The starting design was an 83-residue helical minibinder, and it had no reliably predicted position on its target, a phage tail assembly chaperone from Comamonas. All structures and binding outcomes described here were computed, and none was measured.

The target sequence: MTVVLSKVAFWAPVTFTRVGDDGKPETLEFRARYKHLKKSVRLDLDRRLQAIHLNAEVRKDLVQRMEDPATPEYQRKEIRLMLDAKQITDAEFLNEVLCDWELKGSDGQFIPYTEAARAELEEELDGLEIALFRAYQKARQNAAAPAAVEKNSEQPSATTS

The starting binder: NVLDREKAQVLVFLLIILLKQPGLSDEIKKAIREAMSAVEKKESVAKIRRLLKDLIEMWFDAGHDAYADILGSSLGSLPPSNN

Backbone model:
Amino acid sequence: MTVVLSKVAFWAPVTFTRVGDDGKPETLEFRARYKHLKKSVRLDLDRRLQAIHLNAEVRKDLVQRMEDPATPEYQRKEIRLMLDAKQITDAEFLNEVLCDWELKGSDGQFIPYTEAARAELEEELDGLEIALFRAYQKARQNAAAPAAVEKNSEQPSATTS
Amino acid sequence: NVLDREKAQVLVFLLIILLKQPGLSDEIKKAIREAMSAVEKKESVAKIRRLLKDLIEMWFDAGHDAYADILGSSLGSLPPSNN
Repeated sequence: MTVVLSKVAFWAPVTFTRVGDDGKPETLEFRARYKHLKKSVRLDLDRRLQAIHLNAEVRKDLVQRMEDPATPEYQRKEIRLMLDAKQITDAEFLNEVLCDWELKGSDGQFIPYTEAARAELEEELDGLEIALFRAYQKARQNAAAPAAVEKNSEQPSATTS
Repeated sequence: NVLDREKAQVLVFLLIILLKQPGLSDEIKKAIREAMSAVEKKESVAKIRRLLKDLIEMWFDAGHDAYADILGSSLGSLPPSNN
């Protein structure tokens, strides 16, 4: 069962704060599980995220670089991939990388992770998906996030002298 | 140790995209150009990762969370520093 989803996966902490229904701050702290992606899939997702920021000025600059006779072929190939990349929403991104969470409902029961449950909770908890997205990126930037065990491997000097 | 050509090219184009976003301070623009130069000059992966981490921190400090998030995605795609 887990072979497909857990070939390579990791847990990361998520923190999400909002103004609660009574006007007081409400903070959710939980863990979410994300896939390690193959390099080619990761690079494609990077281009699709970058495509969000390809404004007219940037697109014009990229086209000019692609048309410049001095531009190497490998750069032309990359520019083509960037210009052709389809933008990706936060929801679409999470569909590709998020596979589980440890999130409790108001009844104290864990909510099984599904894309439908995530969408329903986003309607109630504006900003949940951006918090999930940011937790993923922070964990990737810090390769040690799921391996917090390695963080404090320092030994007191008394053991080795 | 240096970035392979494909990763270097993806990173340079990301930095170009980010340099052209509105609302960046001159300090941030200078940091972006420094990172671009390091990649183009094929400097070590360790130096490039350091420059990107510093830039990400500058963006969070300045309230440019979306830009920091995008750059962080690319940083996570780079090889670990060996130097």

Each round made one substitution in the baseline, meaning the best binder up to that point, and was judged against it.

## Round 1: L14H

The L14H variant was one to drop, predicted to bind the target worse. It replaced a hydrophobic leucine in the binder's first helix with a more polar ring. Neither version could be placed on the target with confidence, so contacts could not explain the difference. L14 stayed.

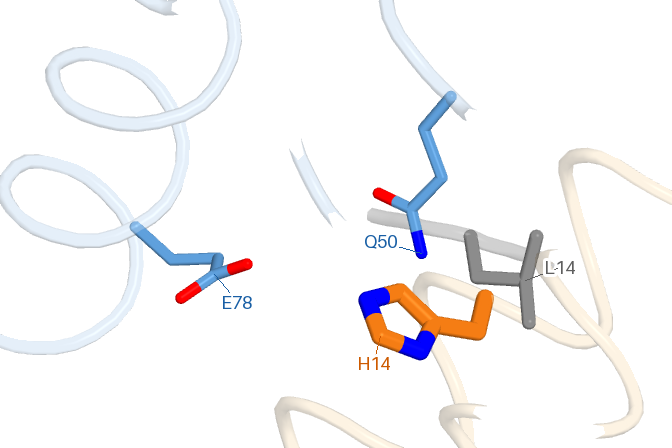
L14H is shown with target Q50 and E78, with the old side chain in gray, the new one in orange and the target's residues in blue. In every panel, a dashed line is a polar contact in that particular model; the description keeps to bonds found in a majority of the models.

## Round 2: S73Y

The S73Y variant's predicted engagement with the target intensified. The binder now took up a defined position, with Y73, in its fourth helix, lying against target L45, D46, L49, F93, Q137 and R140. The tyrosine side chain hydrogen-bonded to the backbone of target R42, and its own backbone to target R140.

Tyrosine offers a broad ring for hydrophobic neighbours and a hydroxyl at its far end, so it probably filled a site that serine was too short to span. This variant became the baseline.

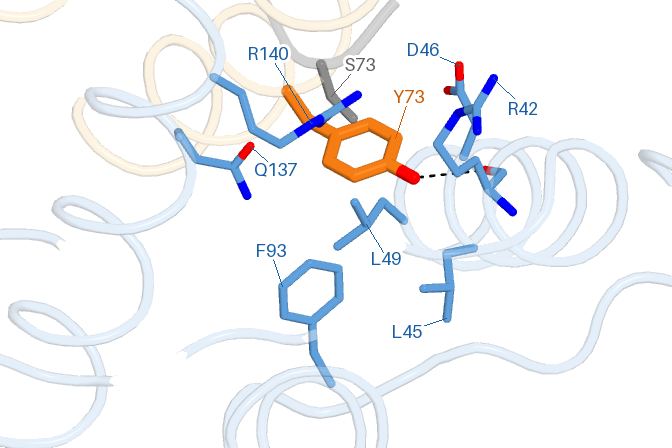
S73Y is shown with target R42, L45, D46, L49, F93, Q137 and R140.

## Round 3: R5E

With R5E made, the binder was predicted to bind far worse. R5, in the first helix, had rested against target Y74, whereas the variant had no dependable placement. Arginine's flat, positive end suits an aromatic ring, and the shorter, negative glutamate was probably a poor substitute. R5 was retained.

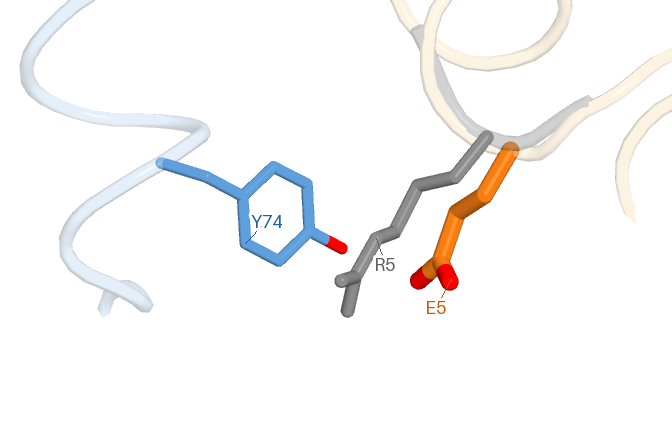
R5E is shown with target Y74, with the variant laid onto the earlier design's pose.

## Round 4: S81D

For the S81D variant, the computed affinity held steady. S81, in the loop at the binder's C-terminal end, had only grazed target A144 and P146, and aspartate still brushed A144. Elsewhere, binder K20 gained contact with target E57, while binder R49 lost contact with target A144. So marginal a position apparently tolerated the added charge, and the baseline was unchanged.

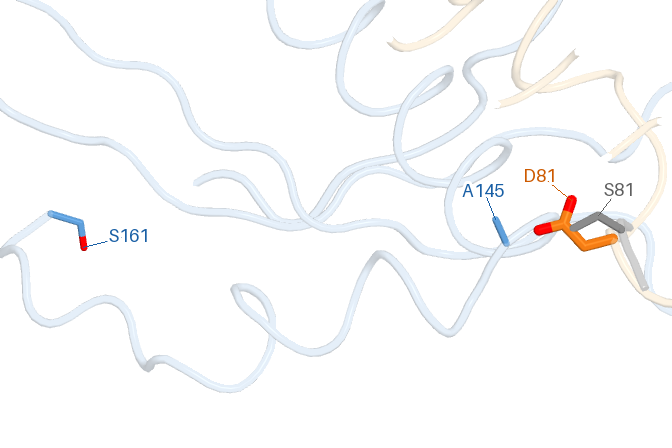
S81D is shown with target A145 and S161.

## Round 5: R5H

Here R5H lowered predicted binding. The baseline's arrangement, with R5 against target Y74, gave way to an uncertain one. Histidine is aromatic, but it is shorter than arginine and mostly uncharged. Together with the larger loss for glutamate, this suggested that the position benefited from arginine's reach, its positive charge or both. Arginine stayed.

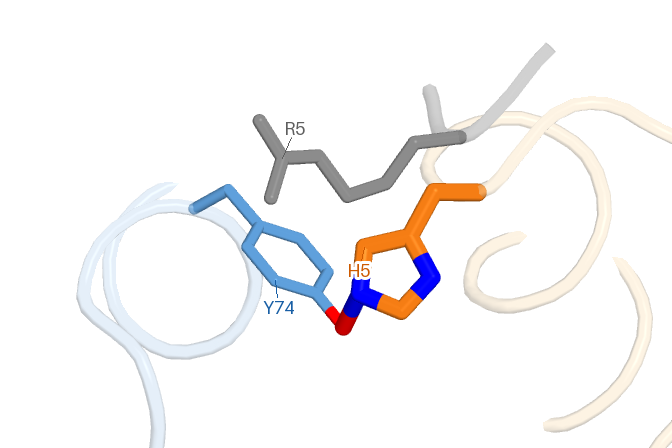
R5H is shown with target Y74.

## Round 6: G76E

The G76E variant was discarded, with far worse modelled binding. G76, in the fourth helix, had lightly touched target R140 and Q141, and with glutamate the binder could no longer be docked reliably. An acid near an arginine might look attractive, but a glycine's faint contact can also mean that two surfaces approach too closely for a side chain. Crowding was a plausible cause.

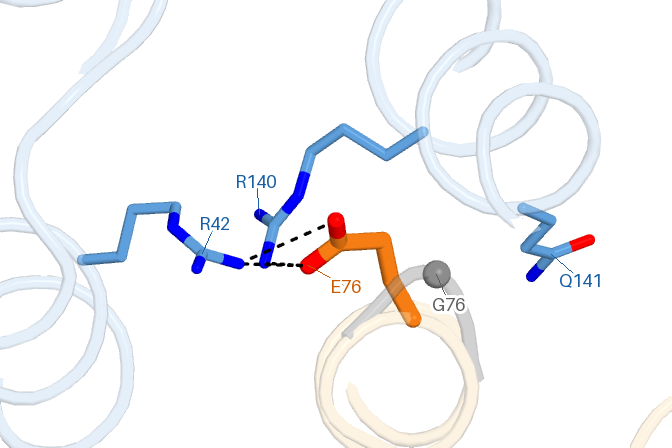
G76E is shown with target R42, R140 and Q141.

## Round 7: Y73R

The Y73R variant's predicted engagement faded sharply. Tyrosine had lain among target L45, L49 and F93 while hydrogen-bonding to the backbone of target R42, and arginine left no trustworthy pose. Although arginine is long and could in principle pair with target D46, its charged end probably suited those hydrophobic neighbours badly. Y73 remained.

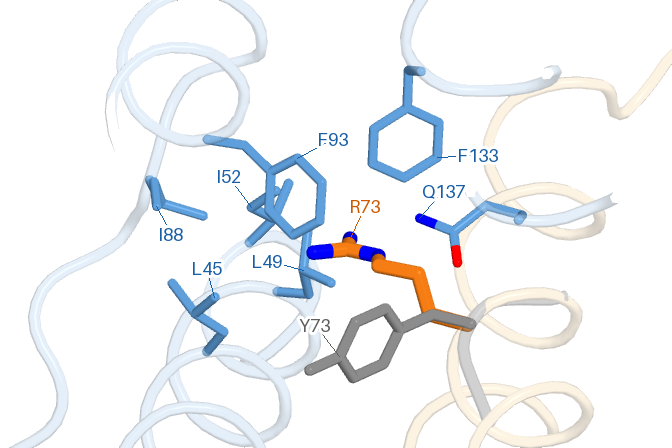
Y73R is shown laid onto the earlier design's pose, with target L45, L49, I52, I88, F93, F133 and Q137.

## Round 8: E6A

Once E6A was made, the binder was expected to bind far worse. E6, in the first helix, had made only glancing contact with target K39, yet the alanine variant had no settled position. That contact did not explain so large a loss, though attraction between glutamate and this basic stretch of the target may have mattered. E6 was kept.

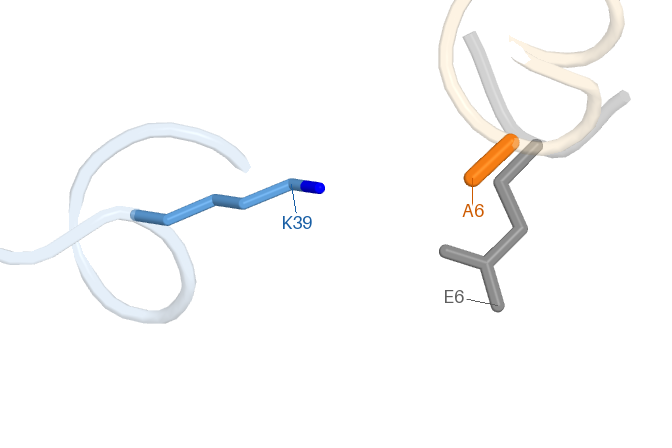
E6A is shown with target K39.

## Round 9: K7F

For the K7F variant, the predicted affinity improved greatly. K7, also in the first helix, had made no consistent contact with the target, whereas phenylalanine settled against target L43. A flexible, charged lysine has little to offer a leucine, and the ring probably helped by shielding that hydrophobic surface from water. K7F joined S73Y in the baseline.

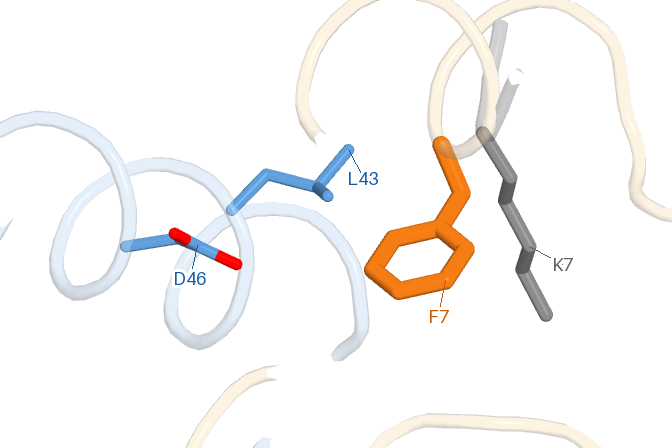
K7F is shown with target L43 and D46.

## Round 10: D69A

Here D69A lowered computed binding steeply. D69, in the fourth helix, had leaned on target R134 and formed a salt bridge with it. Alanine has no charge to sustain that pairing, and the variant's placement became uncertain. The salt bridge probably helped to hold this helix in register, and D69 stayed.

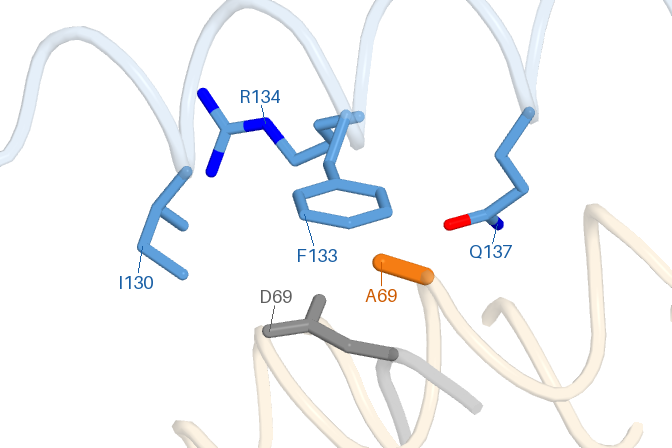
D69A is shown with target I130, F133, R134 and Q137.

## Round 11: Y73S

The Y73S variant was dropped, predicted to bind far worse. Serine kept the backbone hydrogen bond to target R140 and made side-chain hydrogen bonds to target D46 and Q137, but the ring's packing and the bond to target R42 were gone. Binder D69 gained contact with target F133, while binder V10 lost its contacts with target D46 and Q50, and binder I17 parted from Q50.

Even with F7 present, the new hydrogen bonds apparently could not make up for an emptied hydrophobic site.

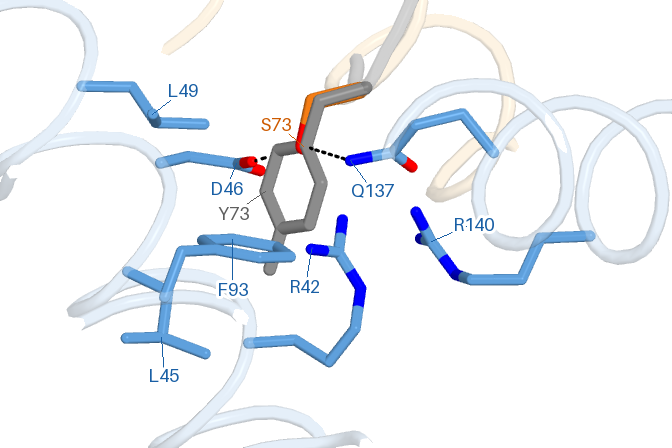
Y73S is shown with target R42, L45, D46, L49, F93, Q137 and R140.

## Round 12: N82T

The N82T variant's modelled engagement remained steady. Neither asparagine nor threonine made lasting contact with the target from this position in the binder's tail, which fitted the neutral result. Elsewhere, binder D69 picked up target F133 and binder I17 lost target V58. The substitution was not carried forward.

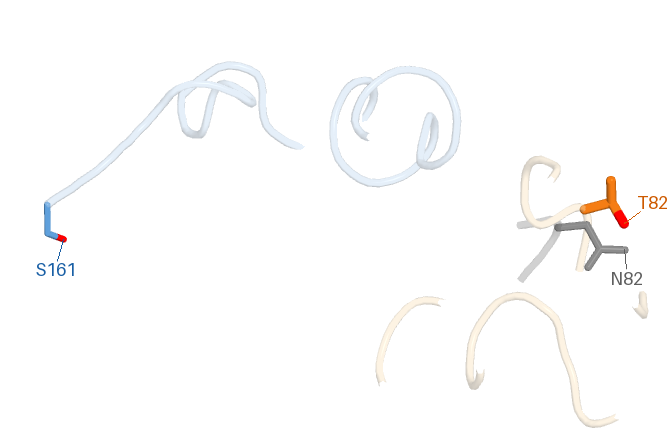
N82T is shown with target S161.

## Round 13: Y73F

With Y73F in place, the binder was predicted to bind worse. Phenylalanine occupied much the same site, against target R42, L45, D46, L49, F93, Y136 and Q137. Lacking the hydroxyl, it lost the hydrogen bond to the R42 backbone, and the contacts with target R140 also disappeared. New contacts from binder F13 to target Q75 and from binder D69 to target F133 did not compensate.

The loss was smaller than with serine, suggesting that both the ring and its hydroxyl contributed. Tyrosine was retained.

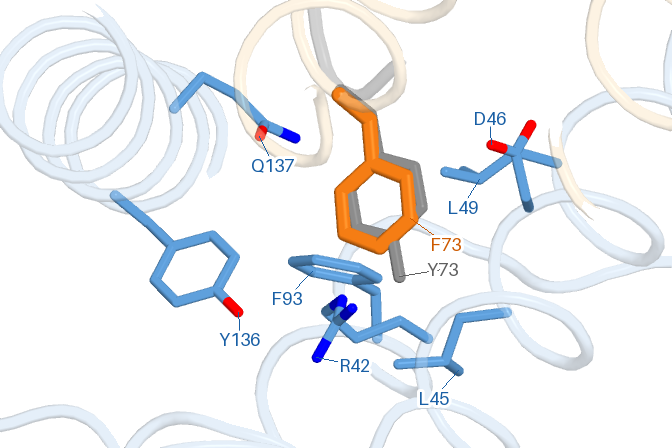
Y73F is shown with target R42, L45, D46, L49, F93, Y136 and Q137.

## Round 14: L14G

For the L14G variant, the computed affinity improved. L14 had pressed against target Q50 and hydrogen-bonded to it through its backbone, whereas glycine only skimmed target Q50 and M82. Other contacts rearranged: binder Q9 moved from target Q75 to Y74, binder V10 moved from target L43 to R47, and binder I70 reached target Q50. Binder E6 lost a salt bridge with target K39.

Glycine usually destabilizes a helix, and its own contacts did not explain the gain. Removing bulk may have let the first helix seat more comfortably, which would also fit the earlier loss with the bulky histidine. L14G entered the baseline.

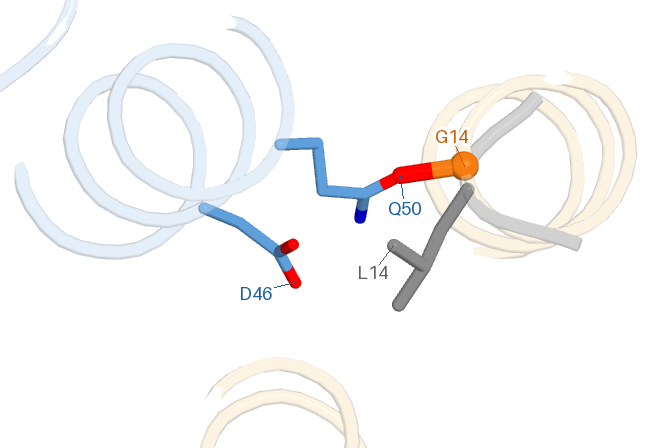
L14G is shown with target D46 and Q50.

## Round 15: S77K

Here S77K greatly lowered predicted binding. S77, in the fourth helix, had hydrogen-bonded to target R140, and with lysine no convincing arrangement remained. A long, positive side chain probably both removed that bond and repelled the arginine. Serine stayed.

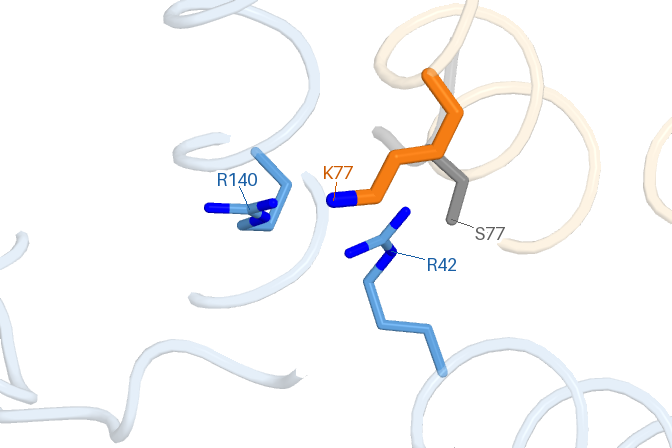
S77K is shown with target R42 and R140.

## Round 16: S81D

The S81D variant, made this time with F7 and G14 present, brought no predicted gain or loss. S81 had formed a backbone-to-backbone hydrogen bond with target A144, and aspartate reduced this to a faint touch. That bond in the tail apparently contributed little, and the baseline kept S81.

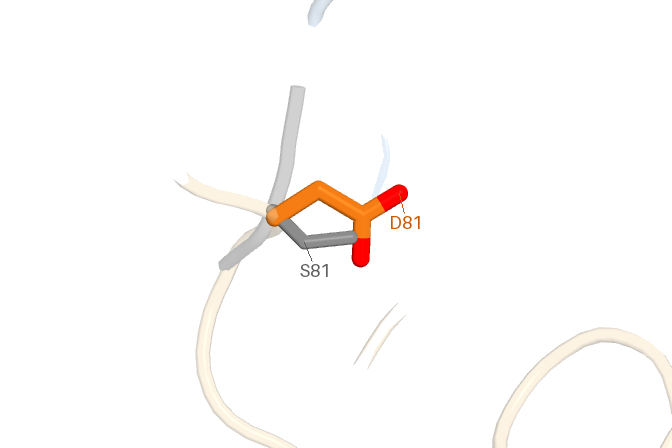
S81D is shown with no target residue close enough to be drawn.

## Round 17: G76K

The G76K variant's predicted engagement fell away sharply. Glycine had again been just within reach of target R140 and Q141, and the lysine variant could not be positioned with confidence. Repulsion from R140 may have contributed, but glutamate had also fared badly, so lack of room was the simpler inference. G76 was kept.

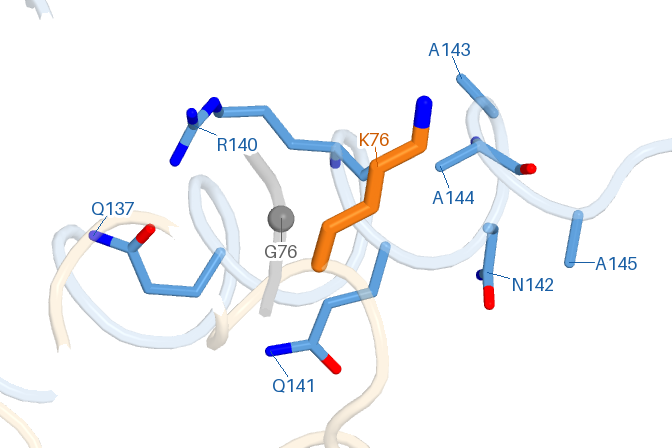
G76K is shown laid onto the earlier design's pose, with target Q137 and R140 through A145.

## The final design

The best design carried S73Y, K7F and L14G. It was predicted to bind far better than the start, with a confidently modelled interface.

Its sequence: NVLDREFAQVLVFGLIILLKQPGLSDEIKKAIREAMSAVEKKESVAKIRRLLKDLIEMWFDAGHDAYADILGYSLGSLPPSNN

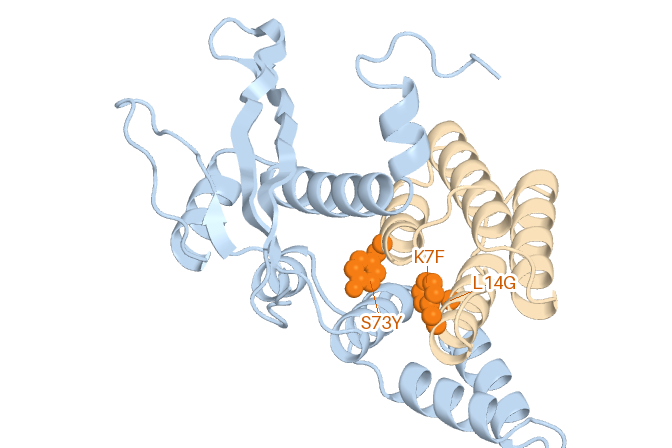
The whole final complex is shown with the target in pale blue, the binder in pale orange and the side chains that differ from the start as orange spheres.

## What the predictions favored

The predictions favored a fourth helix anchored by tyrosine at binder position 73, with its ring among target L45, L49, F93 and Y136 and its hydroxyl reaching the backbone of target R42. Phenylalanine was a partial substitute, while serine and arginine were very poor ones. Around that anchor, they favored aspartate at 69 to pair with target R134, glycine at 76 beside target R140 and Q141, and a small hydrogen-bonding serine at 77.

On the binder's first helix, the preferences were arginine at 5 against target Y74, glutamate at 6 near target K39 and R47, a hydrophobic ring at 7 against target L43, and glycine over leucine or histidine at 14. Binder F13 and I17 also made broad contact in the final model, including target L62 and I79 for the former and target V58 and M82 for the latter, though neither was varied.

The substitutions at binder positions 81 and 82 made little difference. What the predictions argued against was stripping the acid from 6 or 69, trading arginine at 5 for glutamate or histidine, putting a long charged side chain at 76 or lysine at 77, and giving up either the ring or the hydroxyl at 73.